# Nanobody design against a DUF4160 protein from Negativicutes

The target was a DUF4160 domain-containing protein from Negativicutes, possibly a single domain of it. Its site comprised a strand, the adjoining loops and a nearby helix. All structures and binding outcomes here were computed, not measured.

Target sequence: MLYKLLGYTIYFWSGDAGEPVHVHVCQGRPTENATKIWVGERVILEHNKSKIPDADLLKILRFVSQNKKRIIEQWNKHFGI

Starting nanobody (VHH), 126 residues: DVQLVESGGGLVQAGGSLRVSCAASGRTDTIATMGWFRQAPGKEREFVAAIGIFDGRTYYADSVKGRFTISRDSAKNTVYLQMNSLKPEDTAVYYCAATNVFGDNAVKSLDNYNYWGQGTQVTVSS

This is the structural model for those sequences.
Amino acid sequence: MLYKLLGYTIYFWSGDAGEPVHVHVCQGRPTENATKIWVGERVILEHNKSKIPDADLLKILRFVSQNKKRIIEQWNKHFGI
Amino acid sequence: DVQLVESGGGLVQAGGSLRVSCAASGRTDTIATMGWFRQAPGKEREFVAAIGIFDGRTYYADSVKGRFTISRDSAKNTVYLQMNSLKPEDTAVYYCAATNVFGDNAVKSLDNYNYWGQGTQVTVSS
Repeated sequence: MLYKLLGYTIYFWSGDAGEPVHVHVCQGRPTENATKIWVGERVILEHNKSKIPDADLLKILRFVSQNKKRIIEQWNKHFGI
Repeated sequence: DVQLVESGGGLVQAGGSLRVSCAASGRTDTIATMGWFRQAPGKEREFVAAIGIFDGRTYYADSVKGRFTISRDSAKNTVYLQMNSLKPEDTAVYYCAATNVFGDNAVKSLDNYNYWGQGTQVTVSS
């Protein structure tokens, strides 16, 4: 778990190795439909299959954008890159 | 997959107004920004306007600022471009486009757009 926001959990996990930096967002337990956001120079919404309401998703996207350097650092540290 | 369908193009006299719209369907949960580009004969496709789907933030090319207004109807996954004070140099095919990019001036670059409509012709007569 990287962050908690609005009752959502923002995270990545060990199975994400080899992919570009990204986070998952879920309410409750992680699922395969958890919302996915790529984190790099740009913040890119891969999908919102978990159907997070637009108002909450906006706040999450803003948070991820504001913290993208930290997220990338945590990813790199976790995967030794 | 996302489909974008433009409508509302046509012929209008200089100084007139026209409204074009773009409806998105399919996997619209991948869209963070929708926008408009245009291409006049013999010219490169250029940015016109964009709107963030979640925050409503608007972006405009300098050449249309103050004359064009982009807006959206979130209930219908539809964006509109209201074009006022039209000039002959606004004559072009107008393309709707969509991107996953959130909250960034990069939305002005056509290279960041994943989905495109077929275009609608706007002709401004002098």

Residues are numbered sequentially along each chain, not by an antibody scheme. The target's strand ran from Val43 to His47, with Arg42 at one end and Asn48 and Lys49 at the other. The helix presented Asp54, Leu57, Leu58, Leu61, Arg62 and Ser65. Every mutation was made in the binder, on the running best, which began as the starting design.

1. The complex with the binder bearing F102I was predicted to be looser than with the running best. In CDR3, Phe102 had formed a backbone hydrogen bond with target Val43 and rested against target Leu58, Leu61 and Arg62. The variant could not be placed reliably, perhaps because isoleucine cannot cover that helix face as a broad ring does.

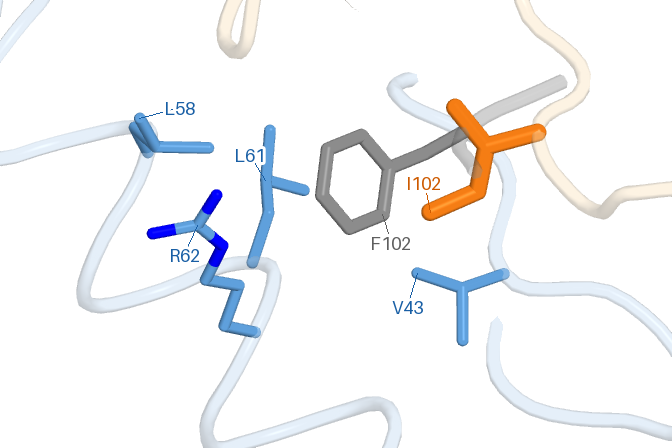
F102I laid onto the earlier design's pose near target Val43, Leu58, Leu61 and Arg62, with the old side chain gray, the new one orange and target residues blue. In every panel, a dashed line is a polar contact in that particular model; a bond that most other predictions lack is treated as absent in the text.

2. With T30Y in place, the binder matched the running best in predicted binding. Thr30, in CDR1, had only grazed target Leu45 and Glu46, whereas tyrosine lay against target His47. The position evidently had room for a ring but gained nothing from it, and threonine stayed.

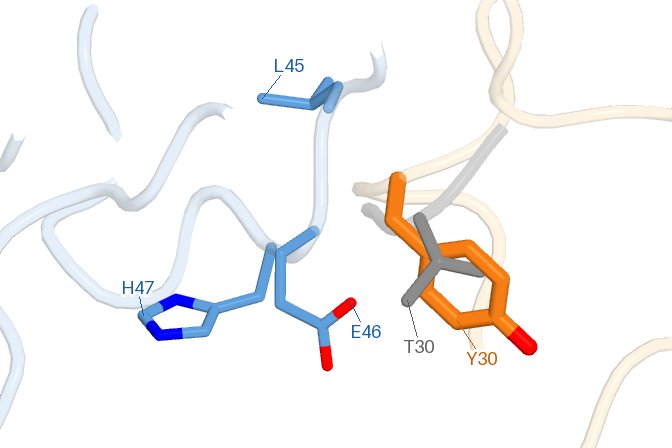
T30Y beside target Leu45, Glu46 and His47.

3. F102L lowered predicted affinity. No dependable pose replaced the contacts of Phe102 with target Val43 and the helix. Both leucine and isoleucine had now fallen short, suggesting that this patch needed the size or flatness of a ring as well as hydrophobicity.

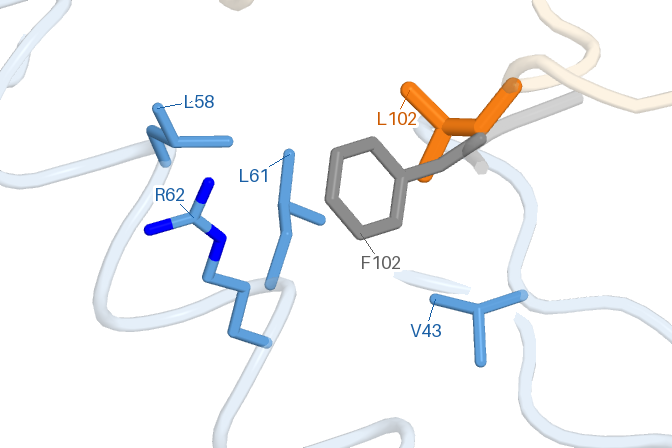
F102L with target Val43, Leu58, Leu61 and Arg62.

4. For D55L, binding was predicted to weaken relative to the running best. Asp55, in CDR2, had touched target Leu58, but a leucine facing that leucine left the binder's placement uncertain. Losing a negative charge near target Arg62 may have mattered, though the contacts did not establish this.

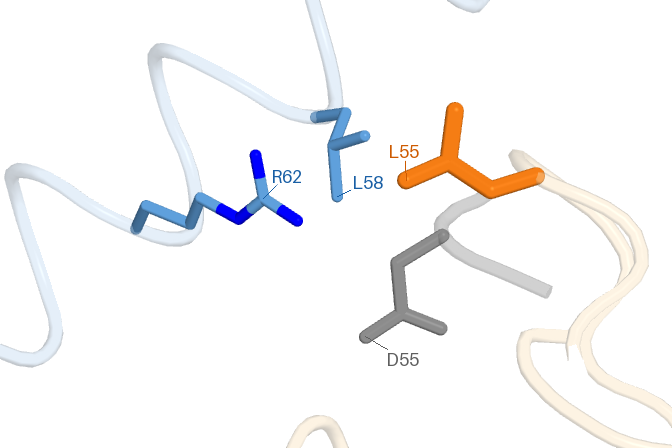
D55L near target Leu58 and Arg62.

5. Swapping in V101I gave a much stronger predicted binder, which became the running best. This CDR3 side chain lay against target Arg42 both before and after, and the extra carbon may have fitted the arginine's aliphatic stem better. In CDR1, Asp29 gained hydrogen bonds to the backbone of target Asn48 and Lys49, and Thr30 settled against target His47, while binder Asp55 left target Leu58. The benefit may thus have come from how the whole binder sat.

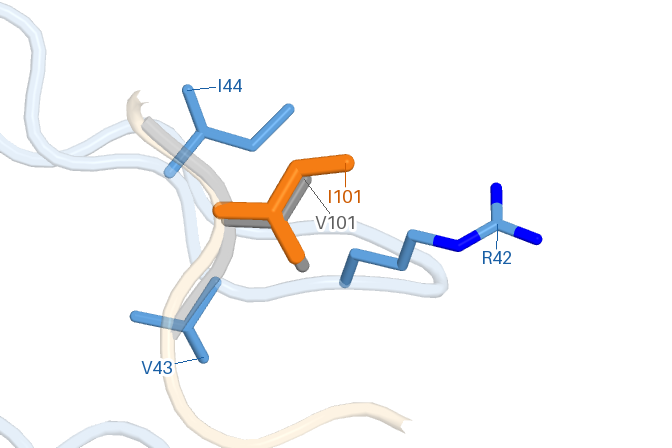
V101I with target Arg42, Val43 and Ile44.

6. Here T30S kept predicted binding steady and was not adopted. Serine gave up threonine's packing against target His47 and only brushed Leu45, Glu46 and His47, so that packing seemed to contribute little.

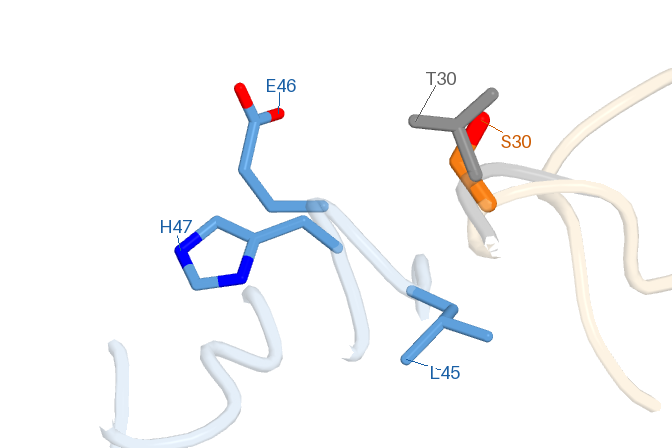
T30S next to target Leu45, Glu46 and His47.

7. The complex bearing T30V was modelled as looser than with the running best. Valine kept the contact with target His47, but binder Asp29 lost its hydrogen bond to the backbone of target Lys49. Threonine, serine and tyrosine all carry a hydroxyl and valine does not, so some polarity here may have helped to position the loop.

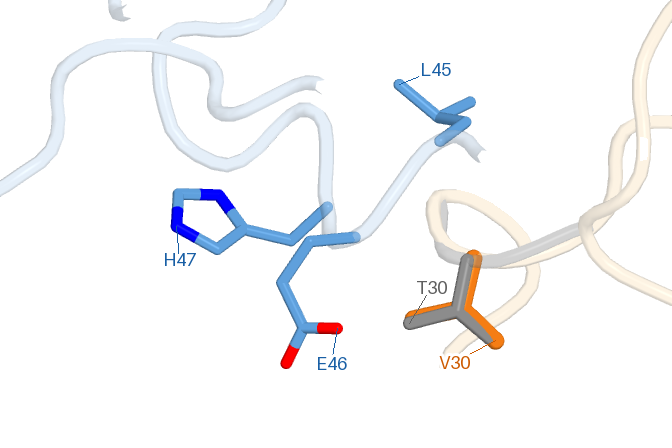
T30V alongside target Leu45, Glu46 and His47.

8. With N100V in place, the binder was predicted to underperform the running best by a wide margin. Asn100, in CDR3, had nestled against target Ile44 and Leu45 and hydrogen-bonded to the Leu45 backbone through both its main chain and its side chain. Valine yielded no trustworthy pose, plausibly because it has no amide to offer the strand's polar edge.

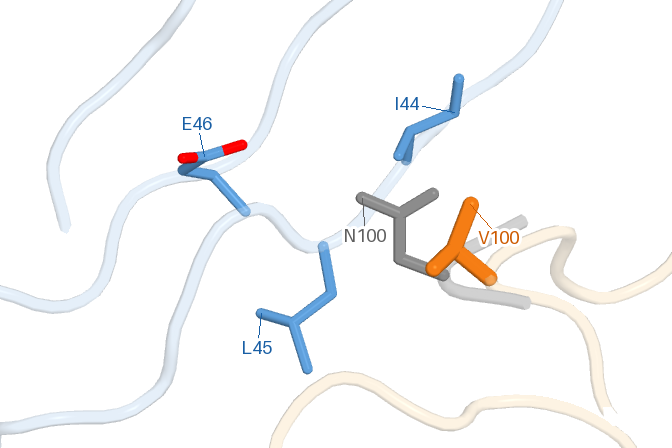
N100V with target Ile44, Leu45 and Glu46.

9. A106P sharply lowered predicted affinity. Ala106, in CDR3, had sat against target Arg42, which proline hardly reached. Binder Asp55 gained a salt bridge with target Arg62 and binder Asn112 a hydrogen bond to Arg42, but Asp29 lost the backbone bonds it had recently gained to target Asn48 and Lys49. Proline's rigid backbone may have reshaped CDR3 and shifted the binder.

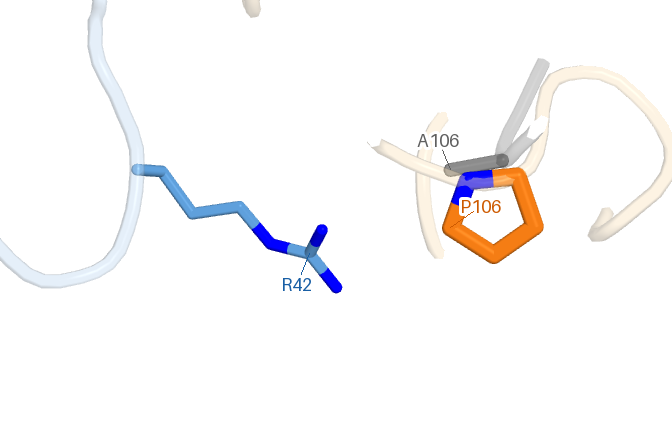
A106P near target Arg42, with the old binder laid onto the new pose.

10. For A32V, predicted binding improved greatly, and the variant became the running best. Ala32, in CDR1, had scarcely reached target Leu45, whereas valine packed against it, probably filling a small hydrophobic gap. Binder Arg27 exchanged its unfavorable closeness to target Lys49 for a salt bridge and a hydrogen bond with target Glu46. Binder Asp29 took over from Thr30 against target His47, while giving up one hydrogen bond to Asn48.

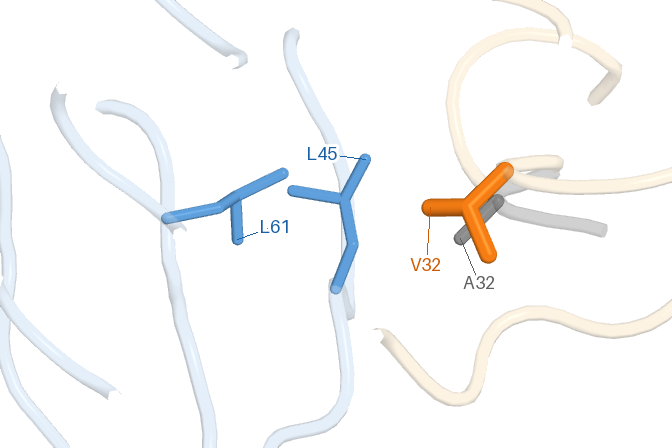
A32V with target Leu45 and Leu61.

11. Swapping in T30S, now on the Val32 background, left a binder predicted to bind just like the running best. Thr30 had by then been hydrogen-bonding to the backbone of target Leu45 and Glu46, and serine made only glancing contact. Binder Asn100 gained a hydrogen bond to the Leu45 backbone, which may have compensated. Threonine was retained.

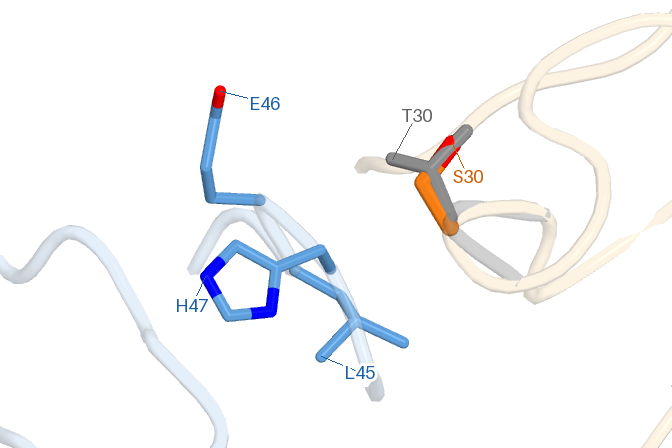
T30S close to target Leu45, Glu46 and His47.

12. Here N112D raised predicted binding and was carried forward. Asn112, in CDR3, had made no consistent contact with the target, while aspartate formed a salt bridge with target Arg42. The two side chains are nearly the same shape, so the added charge was the likely cause.

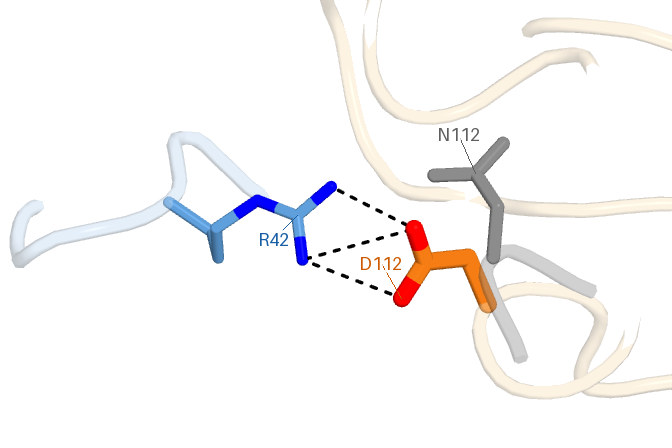
N112D with target Arg42.

13. The complex bearing F54I was predicted to be no different from the running best. Binder Phe54, in CDR2, had spanned target Leu45, Asp54, Leu57, Leu58 and Leu61. Isoleucine lost Leu45 and Leu61 at no evident cost, suggesting that a ring mattered less here than at position 102. Phenylalanine stayed.

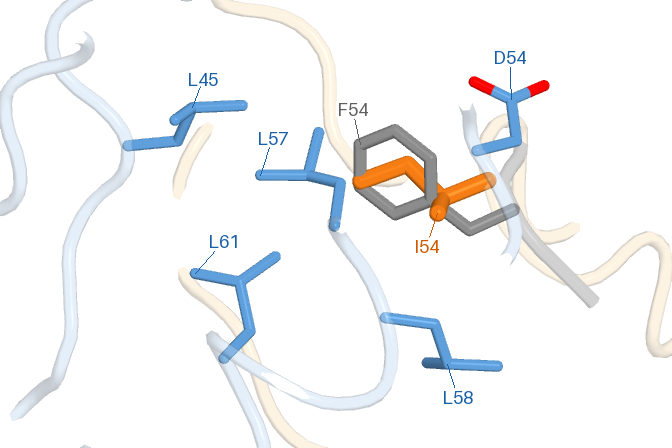
F54I among target Leu45, Asp54, Leu57, Leu58 and Leu61.

14. With D112V in place, the binder underperformed the running best in the prediction. Uncharged valine lost the salt bridge and only skimmed target Arg42. Binder Asp111 paired with the arginine instead, but Arg27 lost its salt bridge with target Glu46 and Thr30 its bonds to the strand. The substitute pairing may have pulled CDR1 out of position.

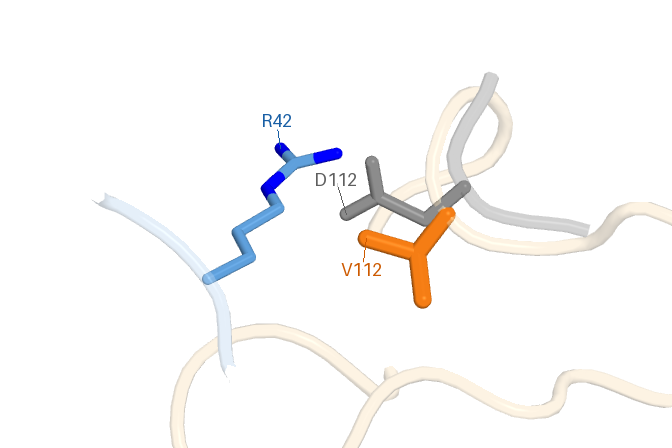
D112V near target Arg42.

15. N105S left predicted affinity unchanged and was not kept. At this CDR3 position, both asparagine and serine made only marginal contact with target Arg42, so there was probably little to gain or lose.

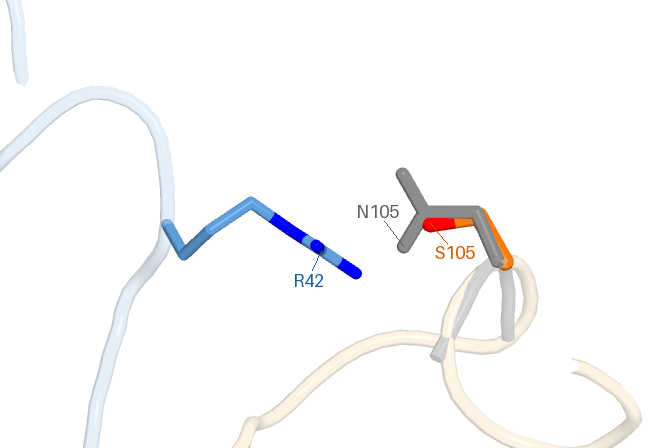
N105S near target Arg42.

16. For V32M, predicted binding weakened greatly. Methionine kept valine's contact with target Leu45 and extended to Leu61, but binder Asp29 lost its packing against target His47 and Asn48 and its hydrogen bond to Lys49. Alanine had apparently been too small for this space, and methionine seemed long enough to displace the loop.

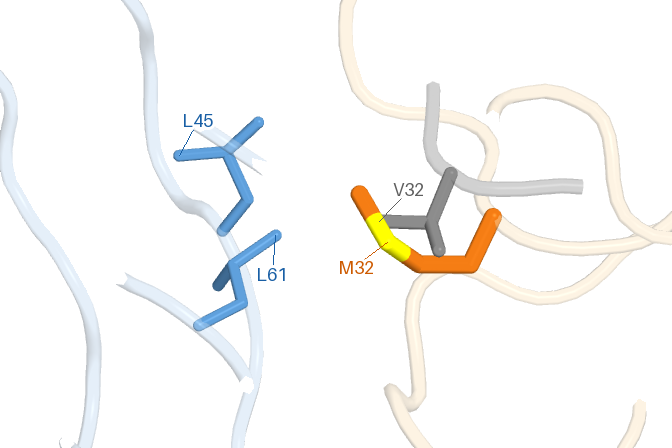
V32M with target Leu45 and Leu61.

17. Swapping in D29N produced a far weaker predicted binder. Asp29 had lain against target His47 and Asn48 and hydrogen-bonded to the backbone of Asn48 and Lys49. Asparagine kept only the packing against Asn48, and binder Thr30 lost its bonds to the strand. A carboxylate accepts hydrogen bonds from backbone NH groups through both oxygens, which the neutral amide probably could not reproduce.

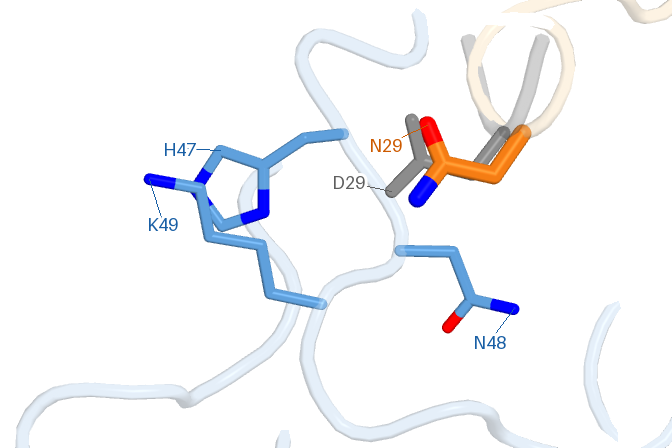
D29N beside target His47, Asn48 and Lys49.

18. Here D29E lowered predicted binding steeply. Glutamate kept the charge but lost all of aspartate's contacts with target His47, Asn48 and Lys49, and merely grazed Leu45. Binder Thr30 again lost its hydrogen bonds, and Asn100 left target Ile44. Together with D29N, this suggested that the site needed both the charge and the short reach of aspartate.

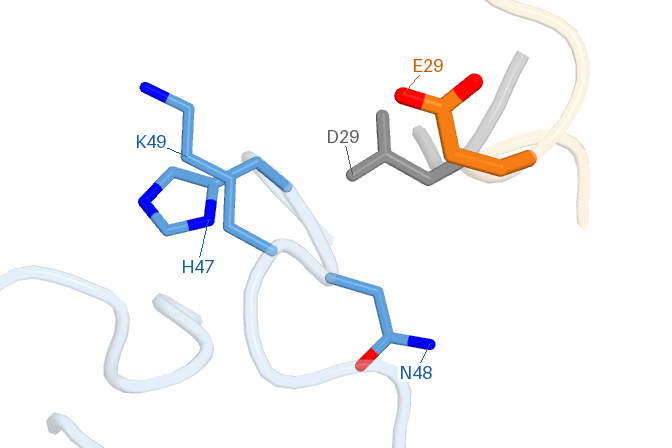
D29E with target His47, Asn48 and Lys49.

19. The complex bearing D112Y was predicted to be much looser than with the running best. Tyrosine lost the salt bridge and hardly met target Arg42. As with valine, binder Asp111 took over the arginine while CDR1 slipped: Asp29 lost target His47 and Lys49, and Thr30 its bond to Leu45. The charge seemed best placed at position 112.

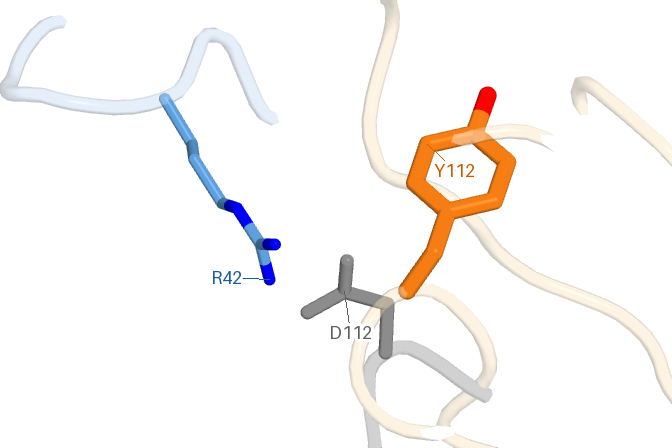
D112Y near target Arg42.

The best design overall carried A32V, V101I and N112D. It had a confidently modelled interface and was predicted to bind far better than the starting design.

Final sequence: DVQLVESGGGLVQAGGSLRVSCAASGRTDTIVTMGWFRQAPGKEREFVAAIGIFDGRTYYADSVKGRFTISRDSAKNTVYLQMNSLKPEDTAVYYCAATNIFGDNAVKSLDDYNYWGQGTQVTVSS

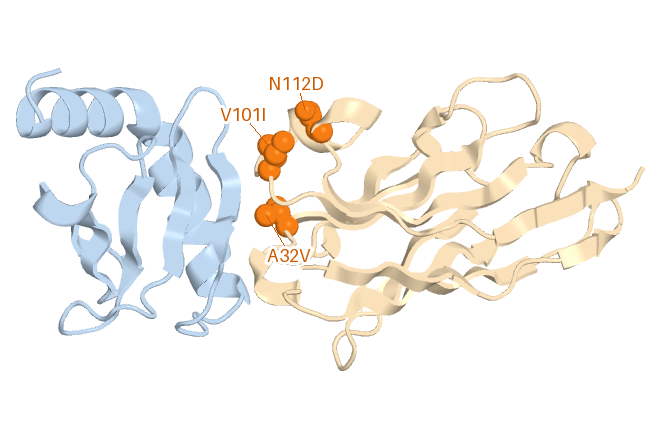
The whole final complex, with the target pale blue, the binder pale orange and side chains that differ from the start as orange spheres.

The predictions favored a binder that held both ends of the target's strand and covered the neighboring helix. At one end, they favored a short carboxylate, Asp29, against the backbone of target Asn48 and Lys49, with binder Arg27 paired to target Glu46. At the other, they favored Ile101, Asp112 and alanine rather than proline at 106, around target Arg42. In between, target Leu45 was best served by compact Val32 on its side chain and polar Asn100 along its backbone. The helix called for the ring of Phe102, while binder position 54 also accepted isoleucine. Position 30 tolerated the hydroxyl-bearing residues tried, and position 105 tolerated serine.

The predictions disfavored leucine or isoleucine at 102, valine at 30 or 100, leucine at 55, a long side chain at 32, a neutral or longer one at 29, and an uncharged one at 112. New contacts repeatedly failed to pay when they came at the cost of CDR1's hold on the target.